Mutating a nanobody against a Bacteroidota nucleotidyl transferase domain protein

The starting design is a 120-residue nanobody (VHH) that sits across strands, helices and loops of its target, a polymerase nucleotidyl transferase domain-containing protein from Bacteroidota. All structures and binding outcomes here are computed estimates, not measurements.

Target sequence: MRRAEVIEQIKDIIRRVAPTAKTILYGSQARNEARVDSDIDLLILLDGEKMTLEEEEAITLPLYELELKTGVSISPIVMLKKLWENRPFKTPFYINVTNEGIVL

Starting design: QLQLVETGGGLVKPGGSLRLSCVVSGFTSGYYLTAWVRQAPGKELEWVSDILSDGRHKYYADSVKGRFTISTDNAKNTLYLQMSSLKPEDTAVYYCARDDARSSVPFAYWGQGTQVTVSS

Structure prediction before any mutation:
Amino acid sequence: MRRAEVIEQIKDIIRRVAPTAKTILYGSQARNEARVDSDIDLLILLDGEKMTLEEEEAITLPLYELELKTGVSISPIVMLKKLWENRPFKTPFYINVTNEGIVL
Amino acid sequence: QLQLVETGGGLVKPGGSLRLSCVVSGFTSGYYLTAWVRQAPGKELEWVSDILSDGRHKYYADSVKGRFTISTDNAKNTLYLQMSSLKPEDTAVYYCARDDARSSVPFAYWGQGTQVTVSS
């Protein structure tokens, strides 16, 4: 399965399991530098003040199943939007995702 | 309950090397970001380096890039900071800190810190 098709399926999964989430593609895929064995790096931002393990797994398990089906590595980070926005330091990770990330 | 304990600090001459360790114990689930943060005497906290739980996404402050290396040993729940070419301005208390992915509070967990002193 082509990497672009995998990204479209990721969008479909997230729309189904976390329809209000903001999902940002980052890393080599977002920079158009991905190799055949590169991860698809995702930052998935949820509204609210808390996130249970069950809520996280509802997102990550379908993505893991897609990874198994396609053989394309998918590396999701699920976090609260407020955690992302309220960081005390503007680290290179934060800057890189903000500058080069692609909202899906 | 999550606990972080730093070790490996000490006195070293300029140009020397040290390796800091941060042992993490307690419950951890999901995403986590673990960071080294330092505070020189009379100064604000300064972020030094961090690593995502995947062990691959590593980042460094410009002031330490090329001299410090962050790494993890997940089997031992240990974070490392290998410091080389140390300068007097690296003198600080070094803390490790970790996000709590279950809440909106960044860097909810901190160790007690370890002192690094770079002096002739």

Numbering is sequential along each chain, not by an antibody scheme. In the binder's CDR1, Y31 rests on target I77. In CDR2, R56 and H57 bond to target D39 and D41, while L52 and Y59 cover target F93. In CDR3, D99 and R102 form salt bridges with target R87 and E56. Binder F107 and framework residues V37, L45 and W47 surround target F89. Each variant is made from the running best, initially this design.

1. The binder takes Y to L at position 59 and P to H at position 106. Y59 lay against target P92 and F93, and P106, in CDR3, against target L83, R87 and P88. The variant is predicted to bind less strongly than the running best. It has no reliable pose, so neither mutation can be singled out.

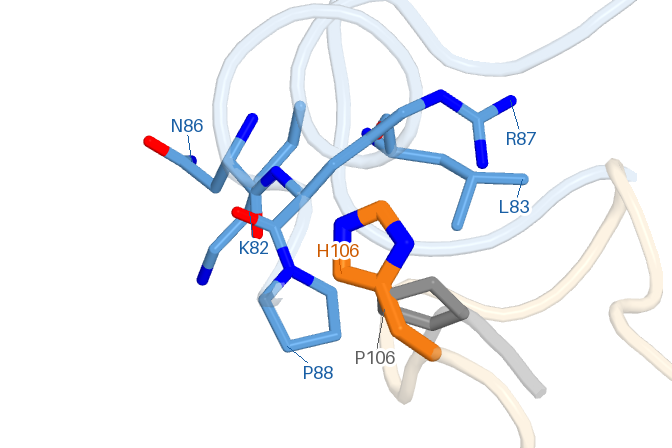
P to H at position 106, with the old side chain gray, the new one orange, and target residues including L83, R87 and P88 blue. These views use one predicted model apiece and draw its polar contacts as dashes; some don't hold up in repeat predictions, and the text doesn't count them.

2. The mutations are Y to W at position 31 and R to K at position 56. Y31 touched target I77, and R56 bonded to target D39 and S75. The variant is expected to bind the target about equally and is not kept. W31 adds target M79 and F93, while K56 holds target D39 but loses S75, so gains and losses may cancel.

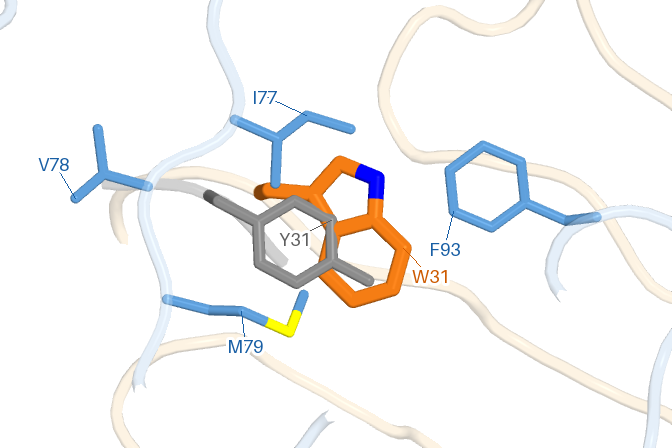
Y to W at position 31, with target I77, M79 and F93.

3. CDR1 takes G to R at position 30 and Y to M at position 31. G30 grazed target E56, and Y31 rested on target I77. Against the running best, the variant loses on predicted affinity. Its placement is uncertain, though losing glycine's flexibility or the aromatic ring could be responsible.

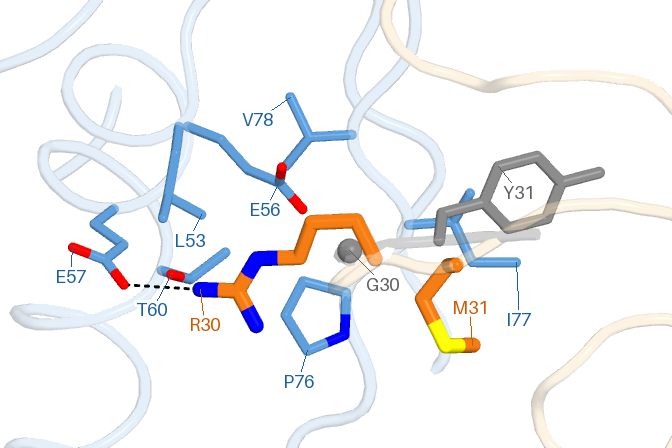
G to R at position 30 and Y to M at position 31, with target E56 and I77.

4. P to L at position 106 alone replaces the proline lying on target L83, R87 and P88. Modelled binding is weaker than for the running best, and no dependable pose emerges. Both variants lacking this proline fare worse, suggesting that its rigid ring shapes CDR3 to fit the target.

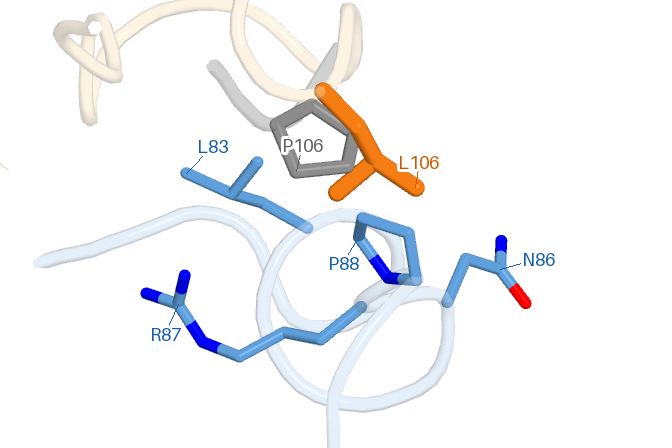
P to L at position 106, with target L83, R87 and P88.

5. CDR3 takes D to N at position 100 and A to S at position 101, where the old residues only brushed target L83 and M51, respectively. The variant is predicted to bind the target worse. It cannot be placed reliably, and such faint contacts do not explain the loss.

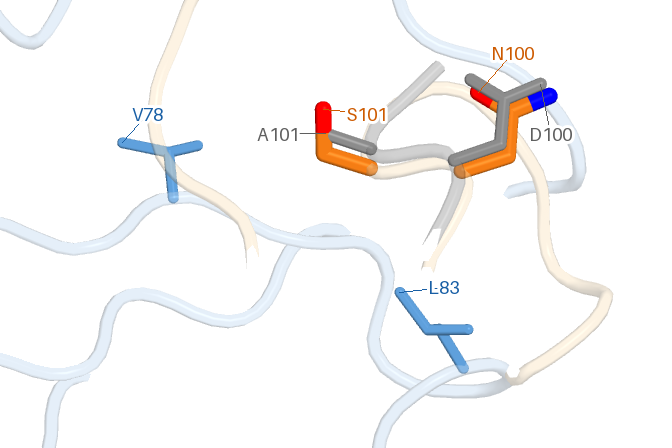
D to N at position 100 and A to S at position 101, with target V78 and L83.

6. D to Y at position 50, in CDR2, accompanies V to S at position 105, in CDR3. D50 scarcely met target T91, and V105 skimmed target L83. The variant loses to the running best on computed affinity. Its pose is unresolved; tyrosine may crowd the interface, but either mutation could be the cause.

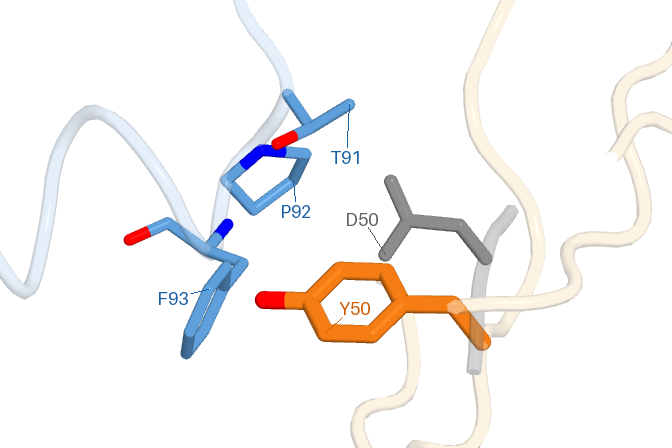
D to Y at position 50, with target T91, P92 and F93.

7. D to T at position 50 changes only the aspartate beside target T91. The variant is expected to bind less strongly than the running best and has no settled pose. Since even a small replacement is costly, aspartate's charge or hydrogen bonding probably matters more than its light contact suggests.

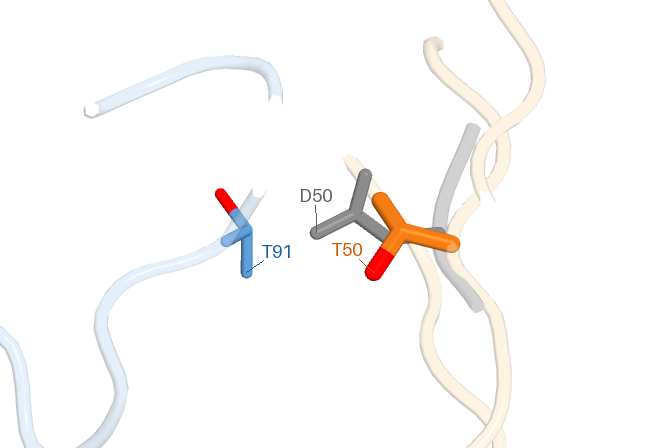
D to T at position 50, with target T91.

8. G to R at position 30 is paired with Y to R at position 59. G30 grazed target E56, and Y59 covered target P92 and F93. As modelled, the variant binds the target worse, with no trustworthy pose. Arginine may suit that nonpolar patch poorly, although binder R30 also appears in variant 3 and could contribute.

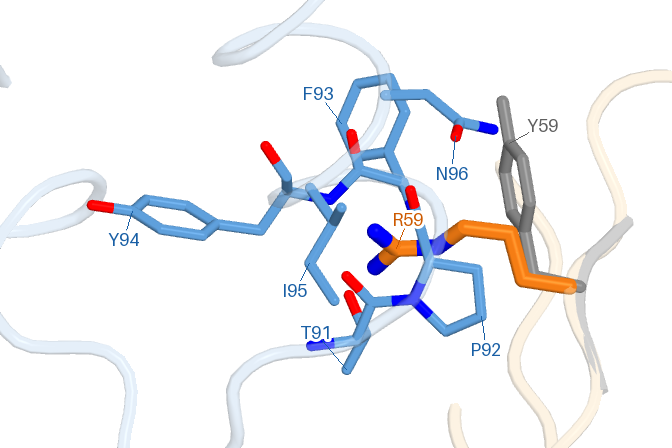
Y to R at position 59, overlaid on the earlier design's pose, with target P92, F93 and N96.

9. The mutations are D to S at position 50 and R to N at position 102. D50 brushed target T91, while R102 paired with target E56 and bonded to the backbone of target M51 and T52. Against the running best, the variant loses on predicted affinity. Its contacts are uncertain, and removing either charge could account for the result.

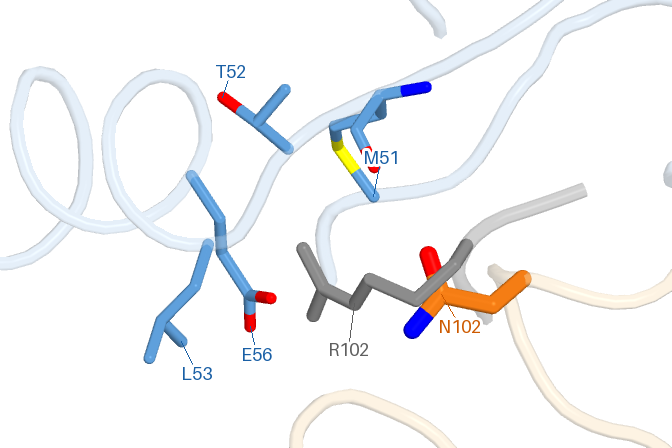
R to N at position 102, with target M51, T52 and E56.

10. Y to W at position 32, in CDR1, comes with A to K at position 101. Y32 had no lasting target contact, and A101 hardly reached target M51. The variant is predicted to bind far more strongly than the running best and replaces it. W32 spreads over target I77, M79 and F93, and K101 forms a salt bridge with target E56. Together, nonpolar burial and charge pairing apparently outweigh contacts lost elsewhere, including that of binder L45 with target F89.

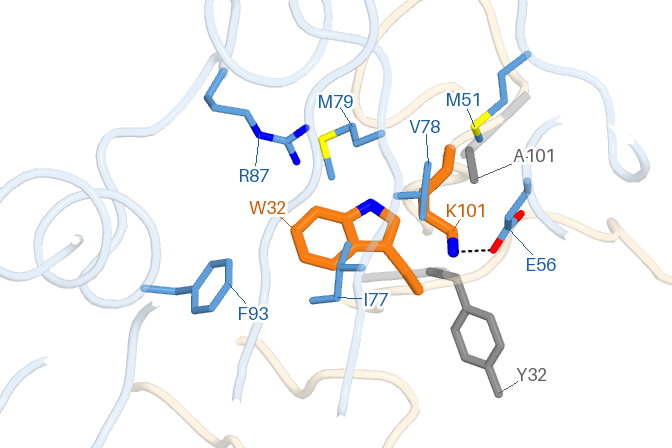
Y to W at position 32 and A to K at position 101, with target E56, I77, M79 and F93.

11. Y to I at position 59 replaces the ring on target P92 and F93. The variant is expected to bind the target far better and becomes the running best. I59 keeps those partners and adds target N96. Binder D50 now hydrogen bonds to target T91, and binder L33 meets target F93, though some framework contacts lapse. The compact, branched side chain probably lets this target helix settle closer.

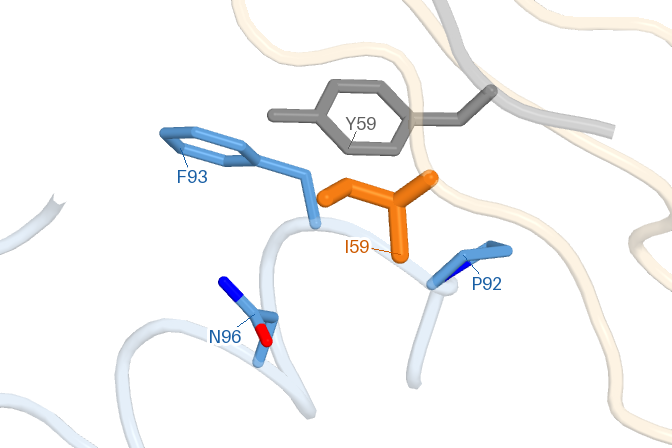
Y to I at position 59, with target P92, F93 and N96.

12. L to V at position 33 and D to P at position 99 alter the contact with target F93 and the salt bridge to target R87, respectively. Against the running best, the variant loses heavily on computed affinity. No reliable pose is found. Proline cannot form the bridge and may distort CDR3, while valine may be too short.

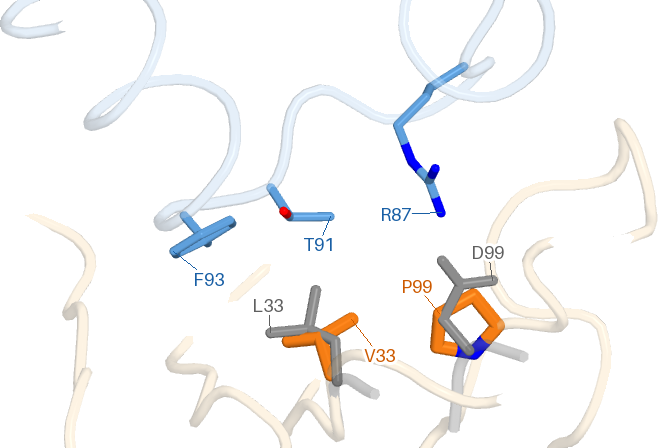
L to V at position 33 and D to P at position 99, overlaid on the earlier design's pose, with target R87, T91 and F93.

13. K to N at position 101 replaces a lysine that paired with target E56, lay along target M79 and bonded to the backbone of target V78. Predicted binding is far weaker than for the running best. N101 keeps those partners, but the salt bridge becomes a hydrogen bond, which points to positive charge as the valuable feature.

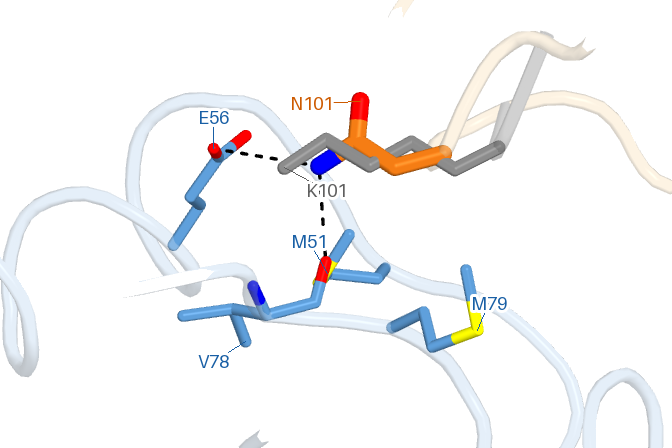
K to N at position 101, with target E56, V78 and M79.

14. S to G at position 104 removes a CDR3 side chain that skimmed target L83. The variant is expected to bind the target about equally, and serine stays. Glycine makes the same faint contact, so the side chain seems to contribute little.

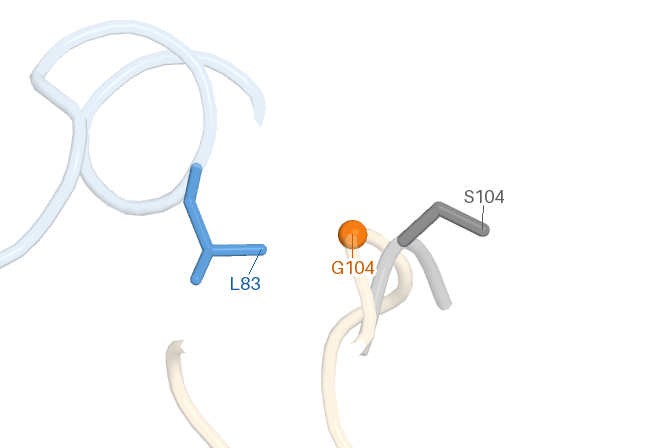
S to G at position 104, with target L83.

15. The binder takes W to F at position 32 and L to K at position 52. Both old residues touched target I77 and F93, and W32 also met target M79. The variant ties with the running best on predicted affinity and is not kept. F32 loses target F93, while K52 preserves leucine's contacts, hydrogen bonds to target Y26 and pairs with target D41. These changes may offset each other, as may a new repulsion between binder D54 and target D39.

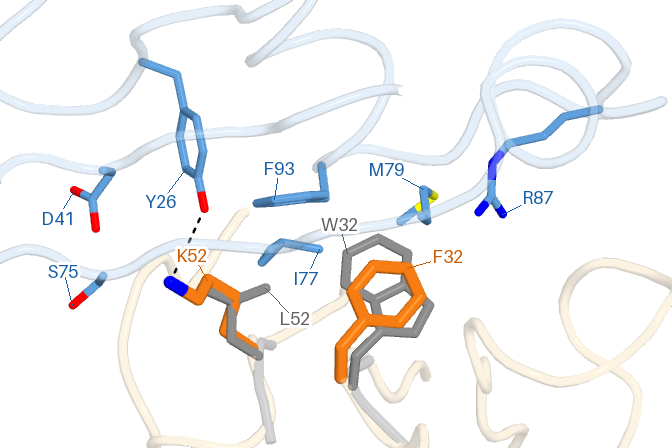
W to F at position 32 and L to K at position 52, with target Y26, D41, I77, M79 and F93.

16. R to Y at position 56 replaces an arginine that bridged target D39 and D41 and hydrogen bonded to target S75. As modelled, the variant binds far less strongly than the running best. Y56 finds no stable partner, and neighboring binder L52 and H57 lose some packing. This acidic patch appears to need a positive charge, consistent with the tolerated lysine in variant 2.

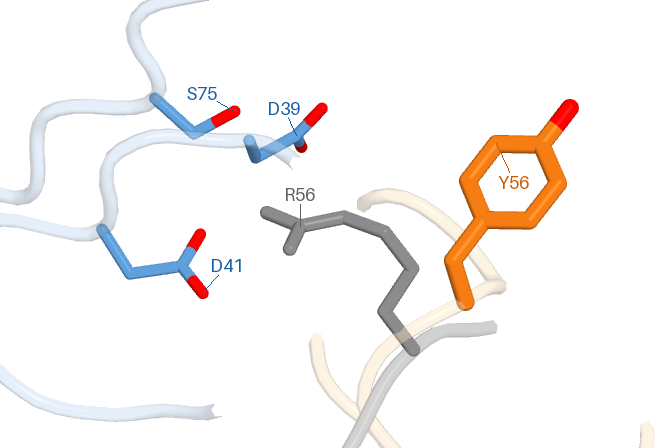
R to Y at position 56, with target D39, D41 and S75.

17. W to Y at position 32 and I to Y at position 59 restore the starting tyrosines. W32 covered target I77, M79 and F93, and I59 met target P92, F93 and N96. The variant is predicted to bind the target far worse. Y32 gains target V78 and L83 but leaves F93, Y59 loses target N96, and binder D50 loses its bond to target T91. Variant 11 suggests that position 59 explains much of this.

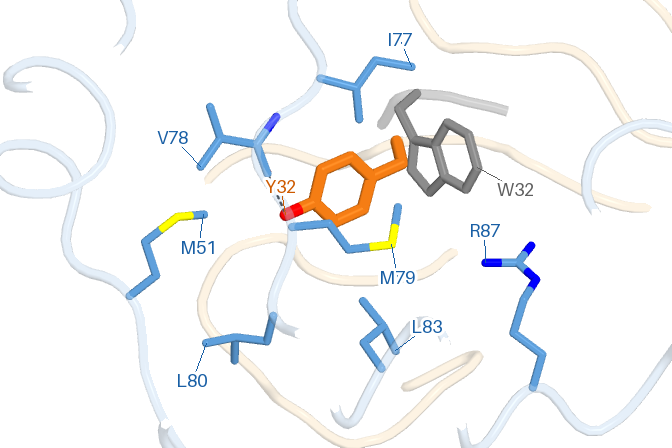
W to Y at position 32, with target I77, V78, M79 and L83.

18. CDR2 takes S to R at position 53 and D to N at position 54, neither of which had a persistent target contact. Against the running best, the variant wins on predicted affinity and is kept. The new residues also lack steady contacts, though binder R56 now nestles against target D39. The contacts explain little, but a more positive loop may suit the nearby acidic patch.

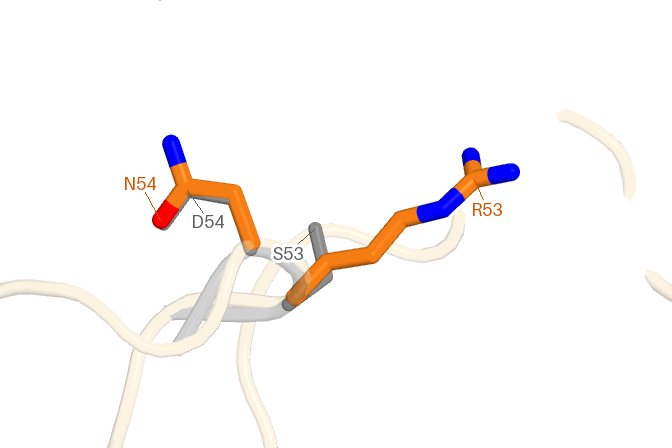
S to R at position 53 and D to N at position 54, with no target residue close enough to draw.

The overall best is variant 18, which carries W32, R53, N54, I59 and K101. It has a confidently modelled interface and is predicted to bind far better than the starting design.

Final design: QLQLVETGGGLVKPGGSLRLSCVVSGFTSGYWLTAWVRQAPGKELEWVSDILRNGRHKIYADSVKGRFTISTDNAKNTLYLQMSSLKPEDTAVYYCARDDKRSSVPFAYWGQGTQVTVSS

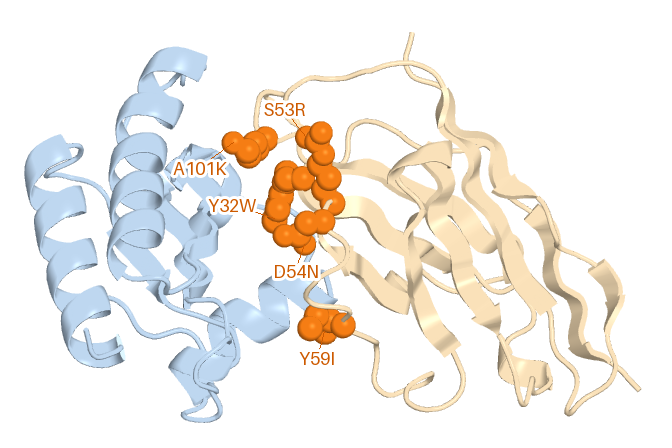
The final complex, with the target pale blue, the binder pale orange and side chains that differ from the start as orange spheres.

The predictions favor a binder that combines nonpolar packing with matched charges. They favor a large aromatic at position 32 over target I77, M79 and F93, although this is never tested alone, and isoleucine at 59 against target P92 and N96. Positive side chains suit position 56, facing target D39 and D41, and position 101, facing target E56; a more positive pair at 53 and 54 also appears helpful. Aspartate is preferred at 50 beside target T91, and proline at 106 beside target P88. Binder D99 and R102 supply further salt bridges, and binder W47 and F107 cover target F89, though their individual worth is untested. The predictions argue against removing the charge at 50, 56 or 101, replacing proline at 106, or returning tyrosine to 59.